Student: What chemical problem does this site on Beta/Gamma crystallin pose?

Tutor: It mixes greasy and polar surfaces. Two tryptophans and an isoleucine lie among a lysine, an asparagine and exposed backbone, so a binder has to cover nonpolar groups without stranding polar ones. All structures and outcomes here are model predictions, and experiments might show something different.

Student: Here is the target: MPTIRKTAGNLFAVALLAAGFSVATPAHVASAMSQTPCITGDLLHIWGHYTRPLIVGPSGPFEFCAANAGTMGLGPGAWVDKISTGNNDIQMNDANGATVRISRWNIVTYPNQPPNITSIQIF

And the starting nanobody, numbered sequentially rather than by an antibody scheme: QVQLVESGGGLVRTGGSLRLSCAASGSIFRFYVFKWYRQAPGLQREWIATIGPRGDTDYASSVEGRFTGSRENEETVYLYLNNLEPEDTAVYYCEVLDLYESRRYWGQGTQVTVSS

In silico complex, binder last:
């Protein structure tokens, strides 16, 4: 085998009919939590704010909704102010190494000391 | 603003039954989750049941098999309390999650007293 210049997915499409391993890996789709418009109450809904320097990224409030099992990183300086879990069981991973599990059908508010969250998982 | 009315509490003998109700009003979309809690004197408020927007239910292990929640419609749920014991004596509260507004509301509570 000379050079295999295509290290991305389609290298095997012709030679190996097992190319389905790389080409049609549903894991790429299933491993990502889907960000979606906040139009129904059964979505995971996160309100927070960033304390990032402008050089690293924007500061100020953020808000998003999500569905489907997976994990989303929030990046540095993310503080979670309010959560509505909707029909989702979740885990938040704190920058201090702690984890917080919140079951579906809950609304949680952090009025004083919001946690610094690095990632959120929907199960 | 959502308003809640709980009712159906009272005095009952051990082994008896009651039906509690919770009615919510004030949201245009009426997209509600109902939760039942109870609080005995000197104790923490205890979650006992959740009734989802389509009537799906979940229960605390302390009441599973004896208590049954049901959804009459978008605005009203019941909690059937069966085989009551003195340990079930508490104020029973309804909490409503308004999923459209992402807000929680509590009722004033209804007293359940189980005598020997």
């Amino acid at each position: 085998m000379p050079t295999i210049r295509k290290t991305a997915g389609n290298l095997f499409a012709v030679a190996l009919l097992a190319a389905g391993f790389s080409v049609a890996t549903p894991a790429h789709v299933a491993s990502a939590m889907s960000q979606t418009p906040c139009i129904t109450g059964d979505l995971l809904h996160i309100w927070g704010h960033y304390t990032r320097p402008l050089i690293v990224g924007p500061s100020g409030p953020f808000e998003f909704c999500a569905a489907n099992a997976g994990t989303m990183g929030l990046g540095p300086g993310a503080w979670v102010d309010k959560i509505s879990t909707g029909n989702n069981d979740i885990q938040m991973n704190d920058a201090n190494g702690a984890t917080v599990r919140i079951s579906r059908w809950n609304i949680v508010t952090y009025p004083n000391q919001p946690p610094n969250i690095t990632s959120i998982q929907i199960f | 603003q959502v308003q809640l009315v709980e009712s159906g509490g009272g005095l009952v003998r051990t082994g008896g039954s009651l039906r509690l109700s919770c009615a919510a009003s004030g949201s245009i979309f009426r997209f509600y989750v109902f939760k039942w809690y109870r609080q005995a004197p000197g104790l923490q408020r205890e979650w006992i049941a959740t009734i989802g927007p389509r009537g799906d239910t979940d229960y605390a292990s302390s009441v599973e098999g004896r208590f049954t929640g049901s959804r009459e419609n978008e605005e009203t749920v019941y909690l059937y309390l069966n085989n009551l014991e003195p340990e079930d004596t508490a104020v029973y509260y309804c909490e409503v999650l308004d999923l459209y507004e992402s807000r929680r509301y509590w009722g004033q509570g209804t007293q359940v007293t189980v005598s020997s």

How do they meet?

Tutor: The target's loop residue Trp105 lies against binder Val33 and Lys35 in CDR1, Pro53 in CDR2, and Leu97 and Leu99 in CDR3. Binder Phe31 and Leu99 cover the target's Gly41, while CDR3 also reaches target strands at Trp47, Lys82 and Ile107.

Student: What happens in the first trial, with K35R, L97V and S102I?

Tutor: Predicted binding is much weaker, and no reliable pose emerges. Binder Lys35 originally hydrogen-bonds to the target's Asn106 and Trp105 backbone, a geometry that arginine may not match. Valine shortens binder Leu97, which rests on target Trp105 and Ile107, and isoleucine enlarges binder Ser102 beside target Trp47. Any of these could be responsible.

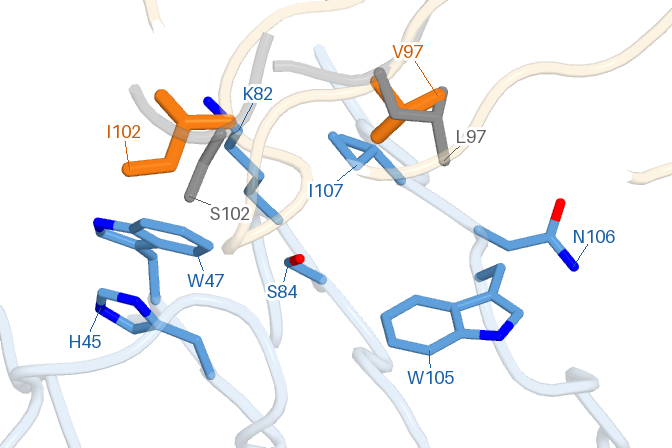
S102I and L97V, laid onto the earlier pose near target Trp47, Trp105 and Ile107, with old side chains gray, new ones orange and target residues blue. Here and below, any dashes link polar atoms that lie close in one sampled model; the description keeps to bonds found in a majority of the models.

Student: How about V33I with P53K?

Tutor: The pair underperforms badly in silico. Both original residues sit against the target's Trp105, so extra bulk and a flexible, charged chain may spoil the fit around its ring. With the binding geometry uncertain, that is only an inference.

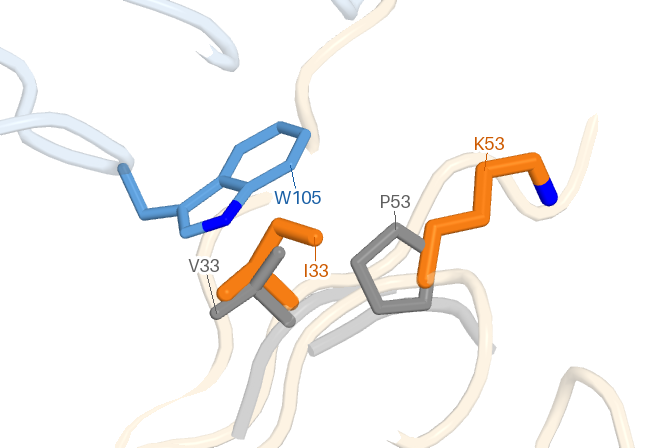
V33I and P53K beside target Trp105.

Student: And F31L with L97I?

Tutor: The predicted effect is strongly negative. The binder loses an aromatic ring over target Gly41, and its side chain against target Trp105 and Ile107 now branches nearer the backbone. Both replacements are hydrophobic, so shape may matter, though their contacts remain unresolved.

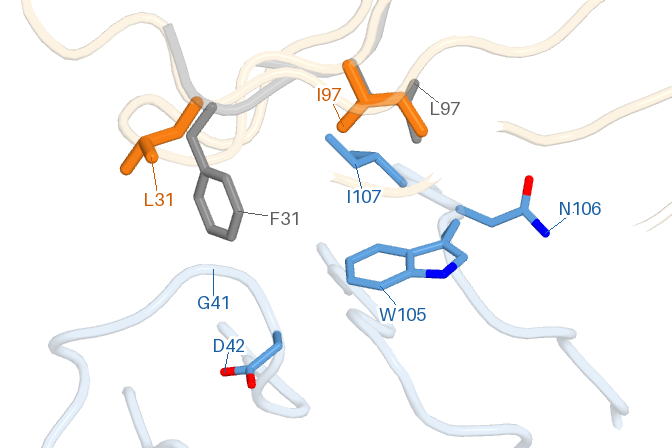
F31L and L97I near target Gly41, Trp105 and Ile107.

Student: What do L97E and R103K, both in CDR3, do?

Tutor: They greatly reduce predicted binding, leaving no dependable pose. Binder Arg103 only grazes target Ile107, and lysine preserves its charge. I suspect the glutamate more, since it puts a charge where leucine covers nonpolar surface.

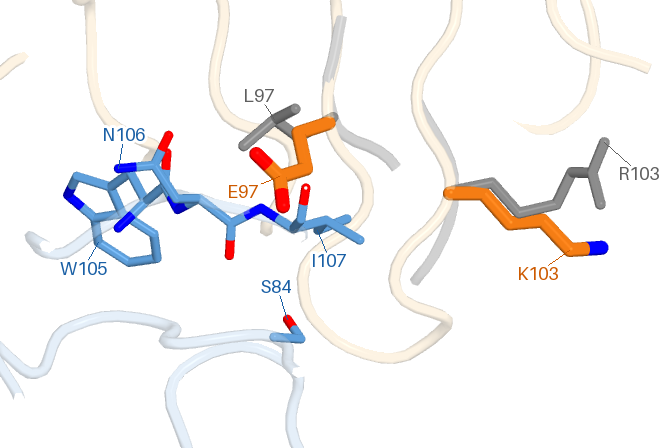
L97E and R103K, laid onto the earlier pose near target Trp105 and Ile107.

Student: Next come P53D, S102G and R103K.

Tutor: Predicted binding is far weaker, and the nanobody cannot be placed with confidence. Aspartate replaces the proline ring lying on target Trp105. Binder Ser102 touches target Trp47 and makes a backbone hydrogen bond to target Lys82; glycine removes its side chain and may loosen the loop.

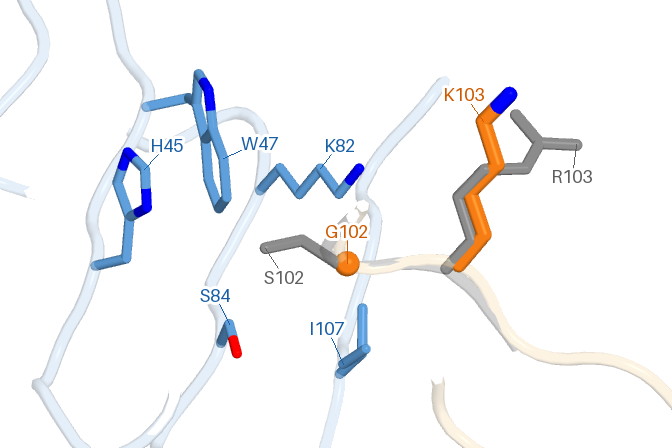
S102G and R103K, laid onto the earlier pose near target Trp47, Lys82 and Ile107.

Student: What about F31V, V33L and R103A?

Tutor: This variant underperforms by a wide margin in silico. It trims the side chains at target Gly41 and Ile107 while lengthening one against target Trp105. Crowding of that tryptophan is plausible, but there is no trustworthy pose to confirm it.

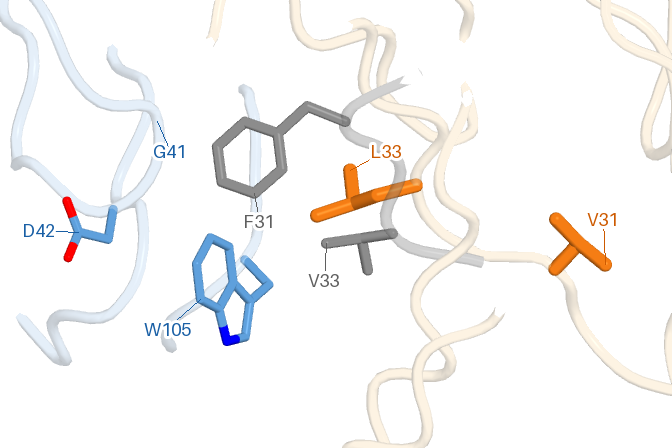
F31V and V33L near target Gly41 and Trp105.

Student: Suppose L97I is paired with F31Y.

Tutor: Predicted binding is reduced, though less severely than with F31L and L97I. That suggests tyrosine, which retains the ring found over target Gly41, is easier to accommodate than leucine in this background. The pose is still uncertain.

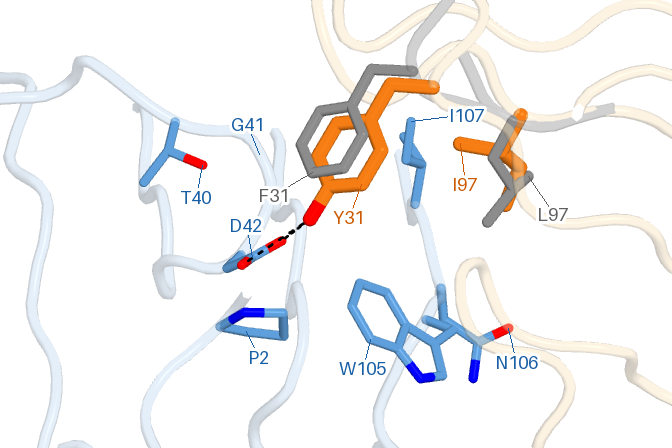
F31Y and L97I near target Gly41, Trp105 and Ile107.

Student: And L97I with F31S and S102G?

Tutor: Here the predicted effect is heavily negative, with no clear docking arrangement. The side chains meeting target Gly41 and Trp47 shrink or vanish. Every variant carrying L97I has lost ground, which hints that leucine fits better, although the mutation never appears alone.

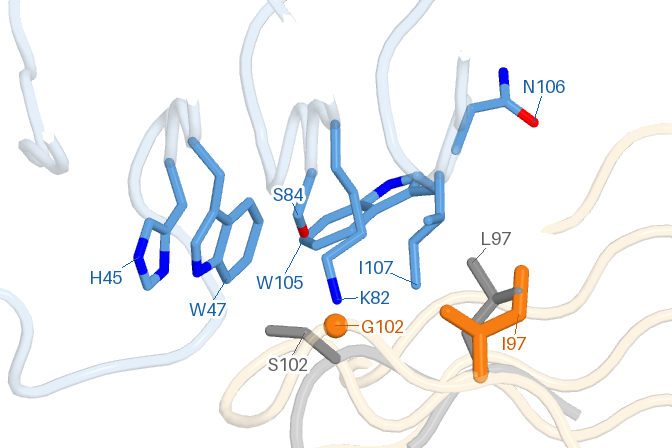
L97I and S102G near target Trp47, Lys82, Trp105 and Ile107.

Student: How do K35I and P53R fare?

Tutor: They make predicted binding much weaker. Isoleucine cannot supply the lysine's hydrogen bonds to target Trp105 and Asn106, and arginine puts a long, charged chain in place of a compact proline. Where this variant would sit is unclear.

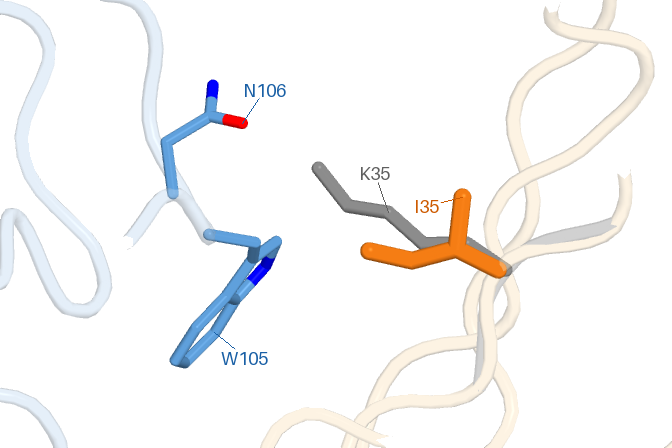
K35I, laid onto the earlier pose beside target Trp105 and Asn106.

Student: What follows from F31Y with L99D?

Tutor: Predicted binding is sharply reduced, and the pose is unresolved. Binder Leu99 spans target Gly41 and Trp105. Aspartate is shorter and costly to strip of water, so it probably makes a poor cover, though the tyrosine may contribute too.

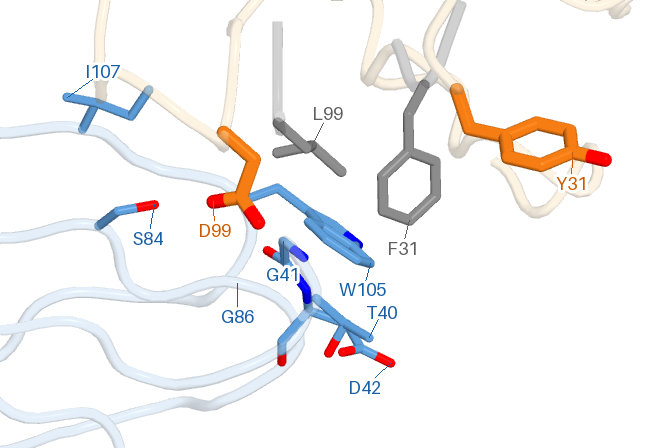
F31Y and L99D, laid onto the earlier pose near target Gly41 and Trp105.

Student: And K35E with S102D?

Tutor: These underperform severely in silico, without a convincing pose. Glutamate cannot donate the hydrogen bond that lysine gives to the target's Trp105 backbone. Aspartate might seem to suit target Lys82, but it would also sit against the target's Trp47 ring.

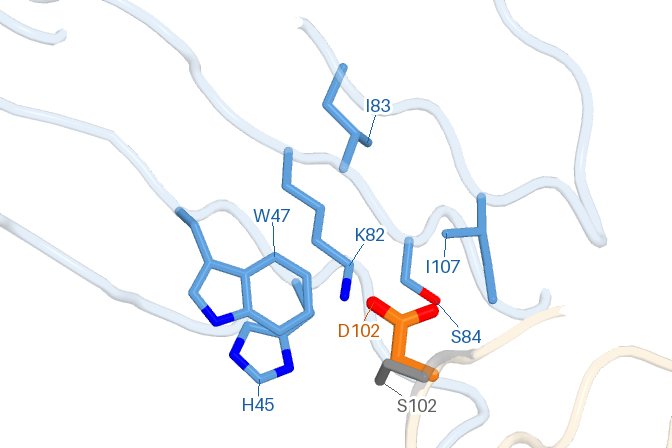
S102D, laid onto the earlier pose near target Trp47 and Lys82.

Student: What if F31Y accompanies L97E?

Tutor: The predicted effect is very negative, more so than for F31Y with L97I. Neither has a reliable pose, but they differ only at binder position 97, suggesting that a charge suits target Trp105 and Ile107 less than a hydrocarbon does.

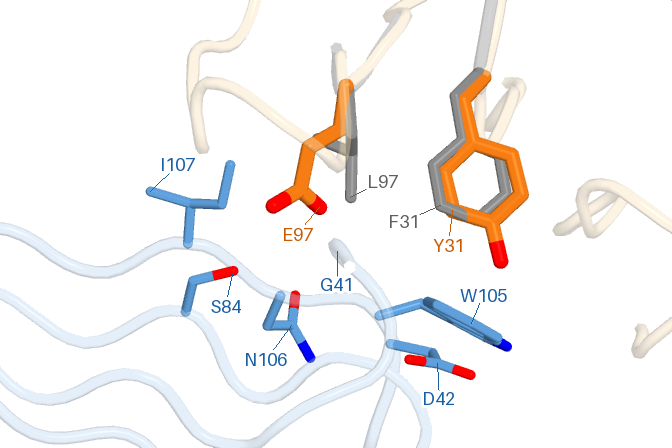
F31Y and L97E, laid onto the earlier pose near target Gly41, Trp105 and Ile107.

Student: What about F31T and V33F in CDR1?

Tutor: Predicted binding falls a long way, and placement is doubtful. The binder gives up a ring at target Gly41 and adds one at target Trp105. Aromatic rings can stack, but every enlargement of binder Val33 has accompanied a loss, so room may be limited.

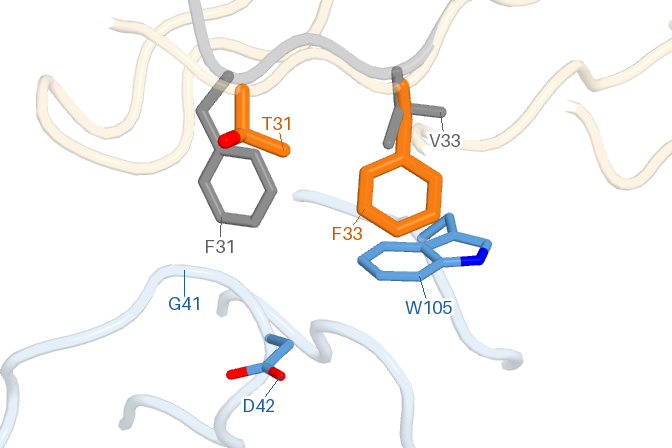
F31T and V33F, laid onto the earlier pose near target Gly41 and Trp105.

Student: And T50K with S102D?

Tutor: Predicted binding is far weaker, so the starting sequence remains the best design so far. Binder Thr50 just brushes target Trp105, where lysine adds length and charge, and aspartate again replaces the serine by target Trp47. No firm pose emerges to separate their effects.

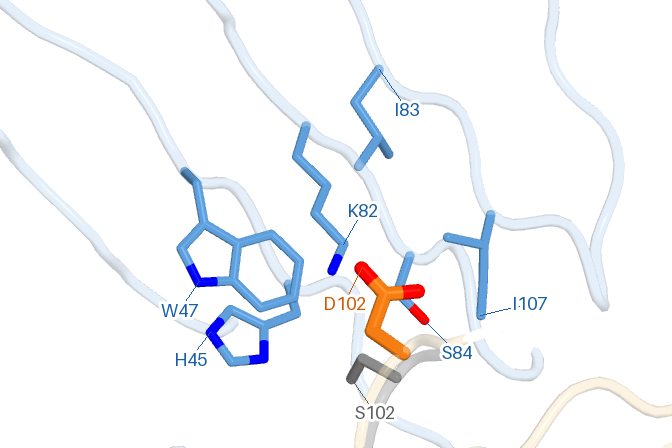
S102D, laid onto the earlier pose near target Trp47 and Lys82.

Student: What do G52S and T57V in CDR2 do?

Tutor: Predicted binding is improved, and both mutations carry forward. Binder Gly52 makes no consistent contact, whereas serine rests against target Trp105. Position 57 stays clear of the target with either residue. The serine may fill a small gap, though an indirect effect of the valine is possible.

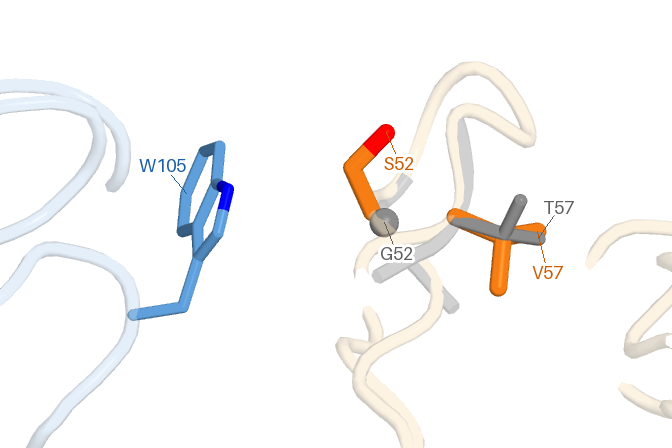
G52S and T57V with target Trp105.

Student: On that background, what about I28E and R103E?

Tutor: The predicted effect is positive, making this the best design so far. Where binder Arg103 merely skims target Ile107, glutamate forms a salt bridge with target Lys82. Complementary charge is a reasonable explanation. Binder position 28, in CDR1, has no lasting contact before or after, so its share is unknown.

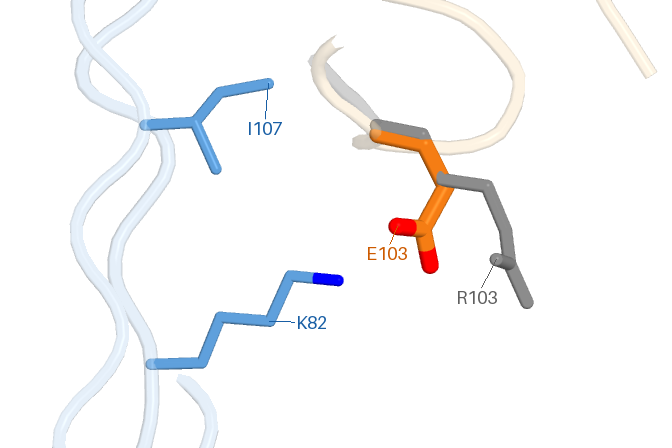
R103E near target Lys82 and Ile107.

Student: Then F31A, T50N and S102V?

Tutor: This variant outperforms the best design so far in silico and replaces it. Binder Val102 retains the packing on target Trp47 and the backbone hydrogen bond to target Lys82, and adds packing against that lysine and target Ile107. A compact hydrophobic group seems to suit this patch. The isoleucine tried earlier may be too large, or its companion mutations may explain that loss.

Binder Thr50 already lies against target Trp105 by this stage, and asparagine does likewise. Alanine gives up the contact with target Gly41, and binder Glu103 loses its salt bridge. Neither interaction appears essential here, so the earlier losses cannot simply be blamed on removing binder Phe31.

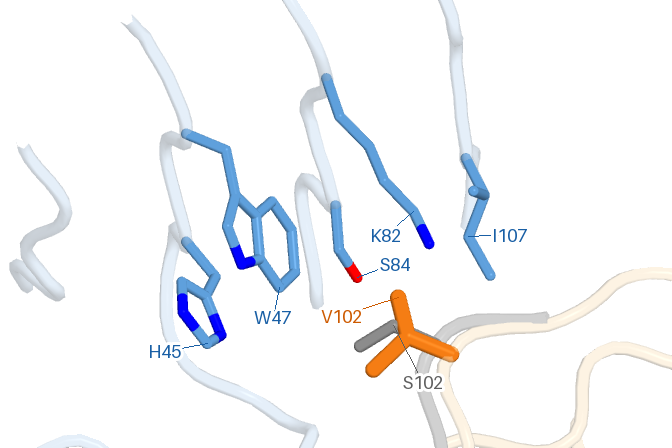
S102V near target Trp47, Lys82 and Ile107.

Student: What happens with N50T and R104S?

Tutor: Predicted binding is weaker, so neither mutation is kept. The restored threonine still meets target Trp105, but serine loses binder Arg104's packing on target Ile107. The arginine's long hydrocarbon stem may be useful cover, though the reversion could also matter. The salt bridge from binder Glu103 to target Lys82 returns without rescuing the design.

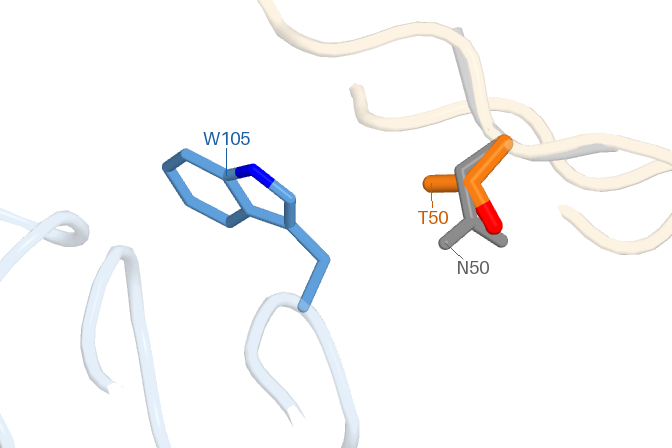
N50T beside target Trp105, with the old binder laid onto the new pose.

Student: Which design is best overall?

Tutor: The one carrying I28E, F31A, T50N, G52S, T57V, S102V and R103E. Its predicted binding is far stronger than the starting design's, and its interface is modelled with confidence.

Its sequence is: QVQLVESGGGLVRTGGSLRLSCAASGSEFRAYVFKWYRQAPGLQREWIANISPRGDVDYASSVEGRFTGSRENEETVYLYLNNLEPEDTAVYYCEVLDLYEVERYWGQGTQVTVSS

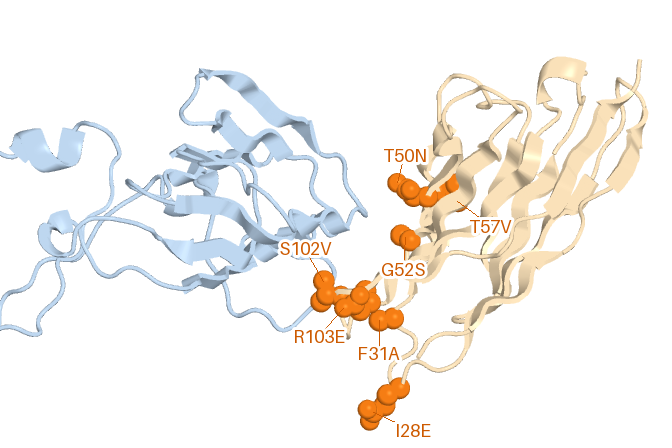
The final complex, with the target pale blue, the binder pale orange and side chains that differ from the start as orange spheres.

Student: So what does this target want from a binder?

Tutor: The predictions favor a close fit around the target's Trp105, made by the binder's compact Val33, Asn50, Ser52 and Pro53 together with Leu97. They favor a hydrogen-bond donor, binder Lys35, for the target's Trp105 backbone and Asn106, and a hydrophobic Leu99 over the target's Gly41.

Along the target's strands, they favor a small hydrophobic residue at binder position 102, touching target Trp47, Lys82 and Ile107 while its backbone bonds to the lysine. Binder Leu97 and the long Arg104 also cover that isoleucine. An aromatic at binder position 31 and a salt bridge from 103 look optional.

The predictions argue against enlarging binder Val33, replacing Lys35 or Leu97, shortening Arg104, or putting charges at binder positions 50, 53, 97, 99 and 102. Because every trial combines mutations, each preference for a single position remains an inference.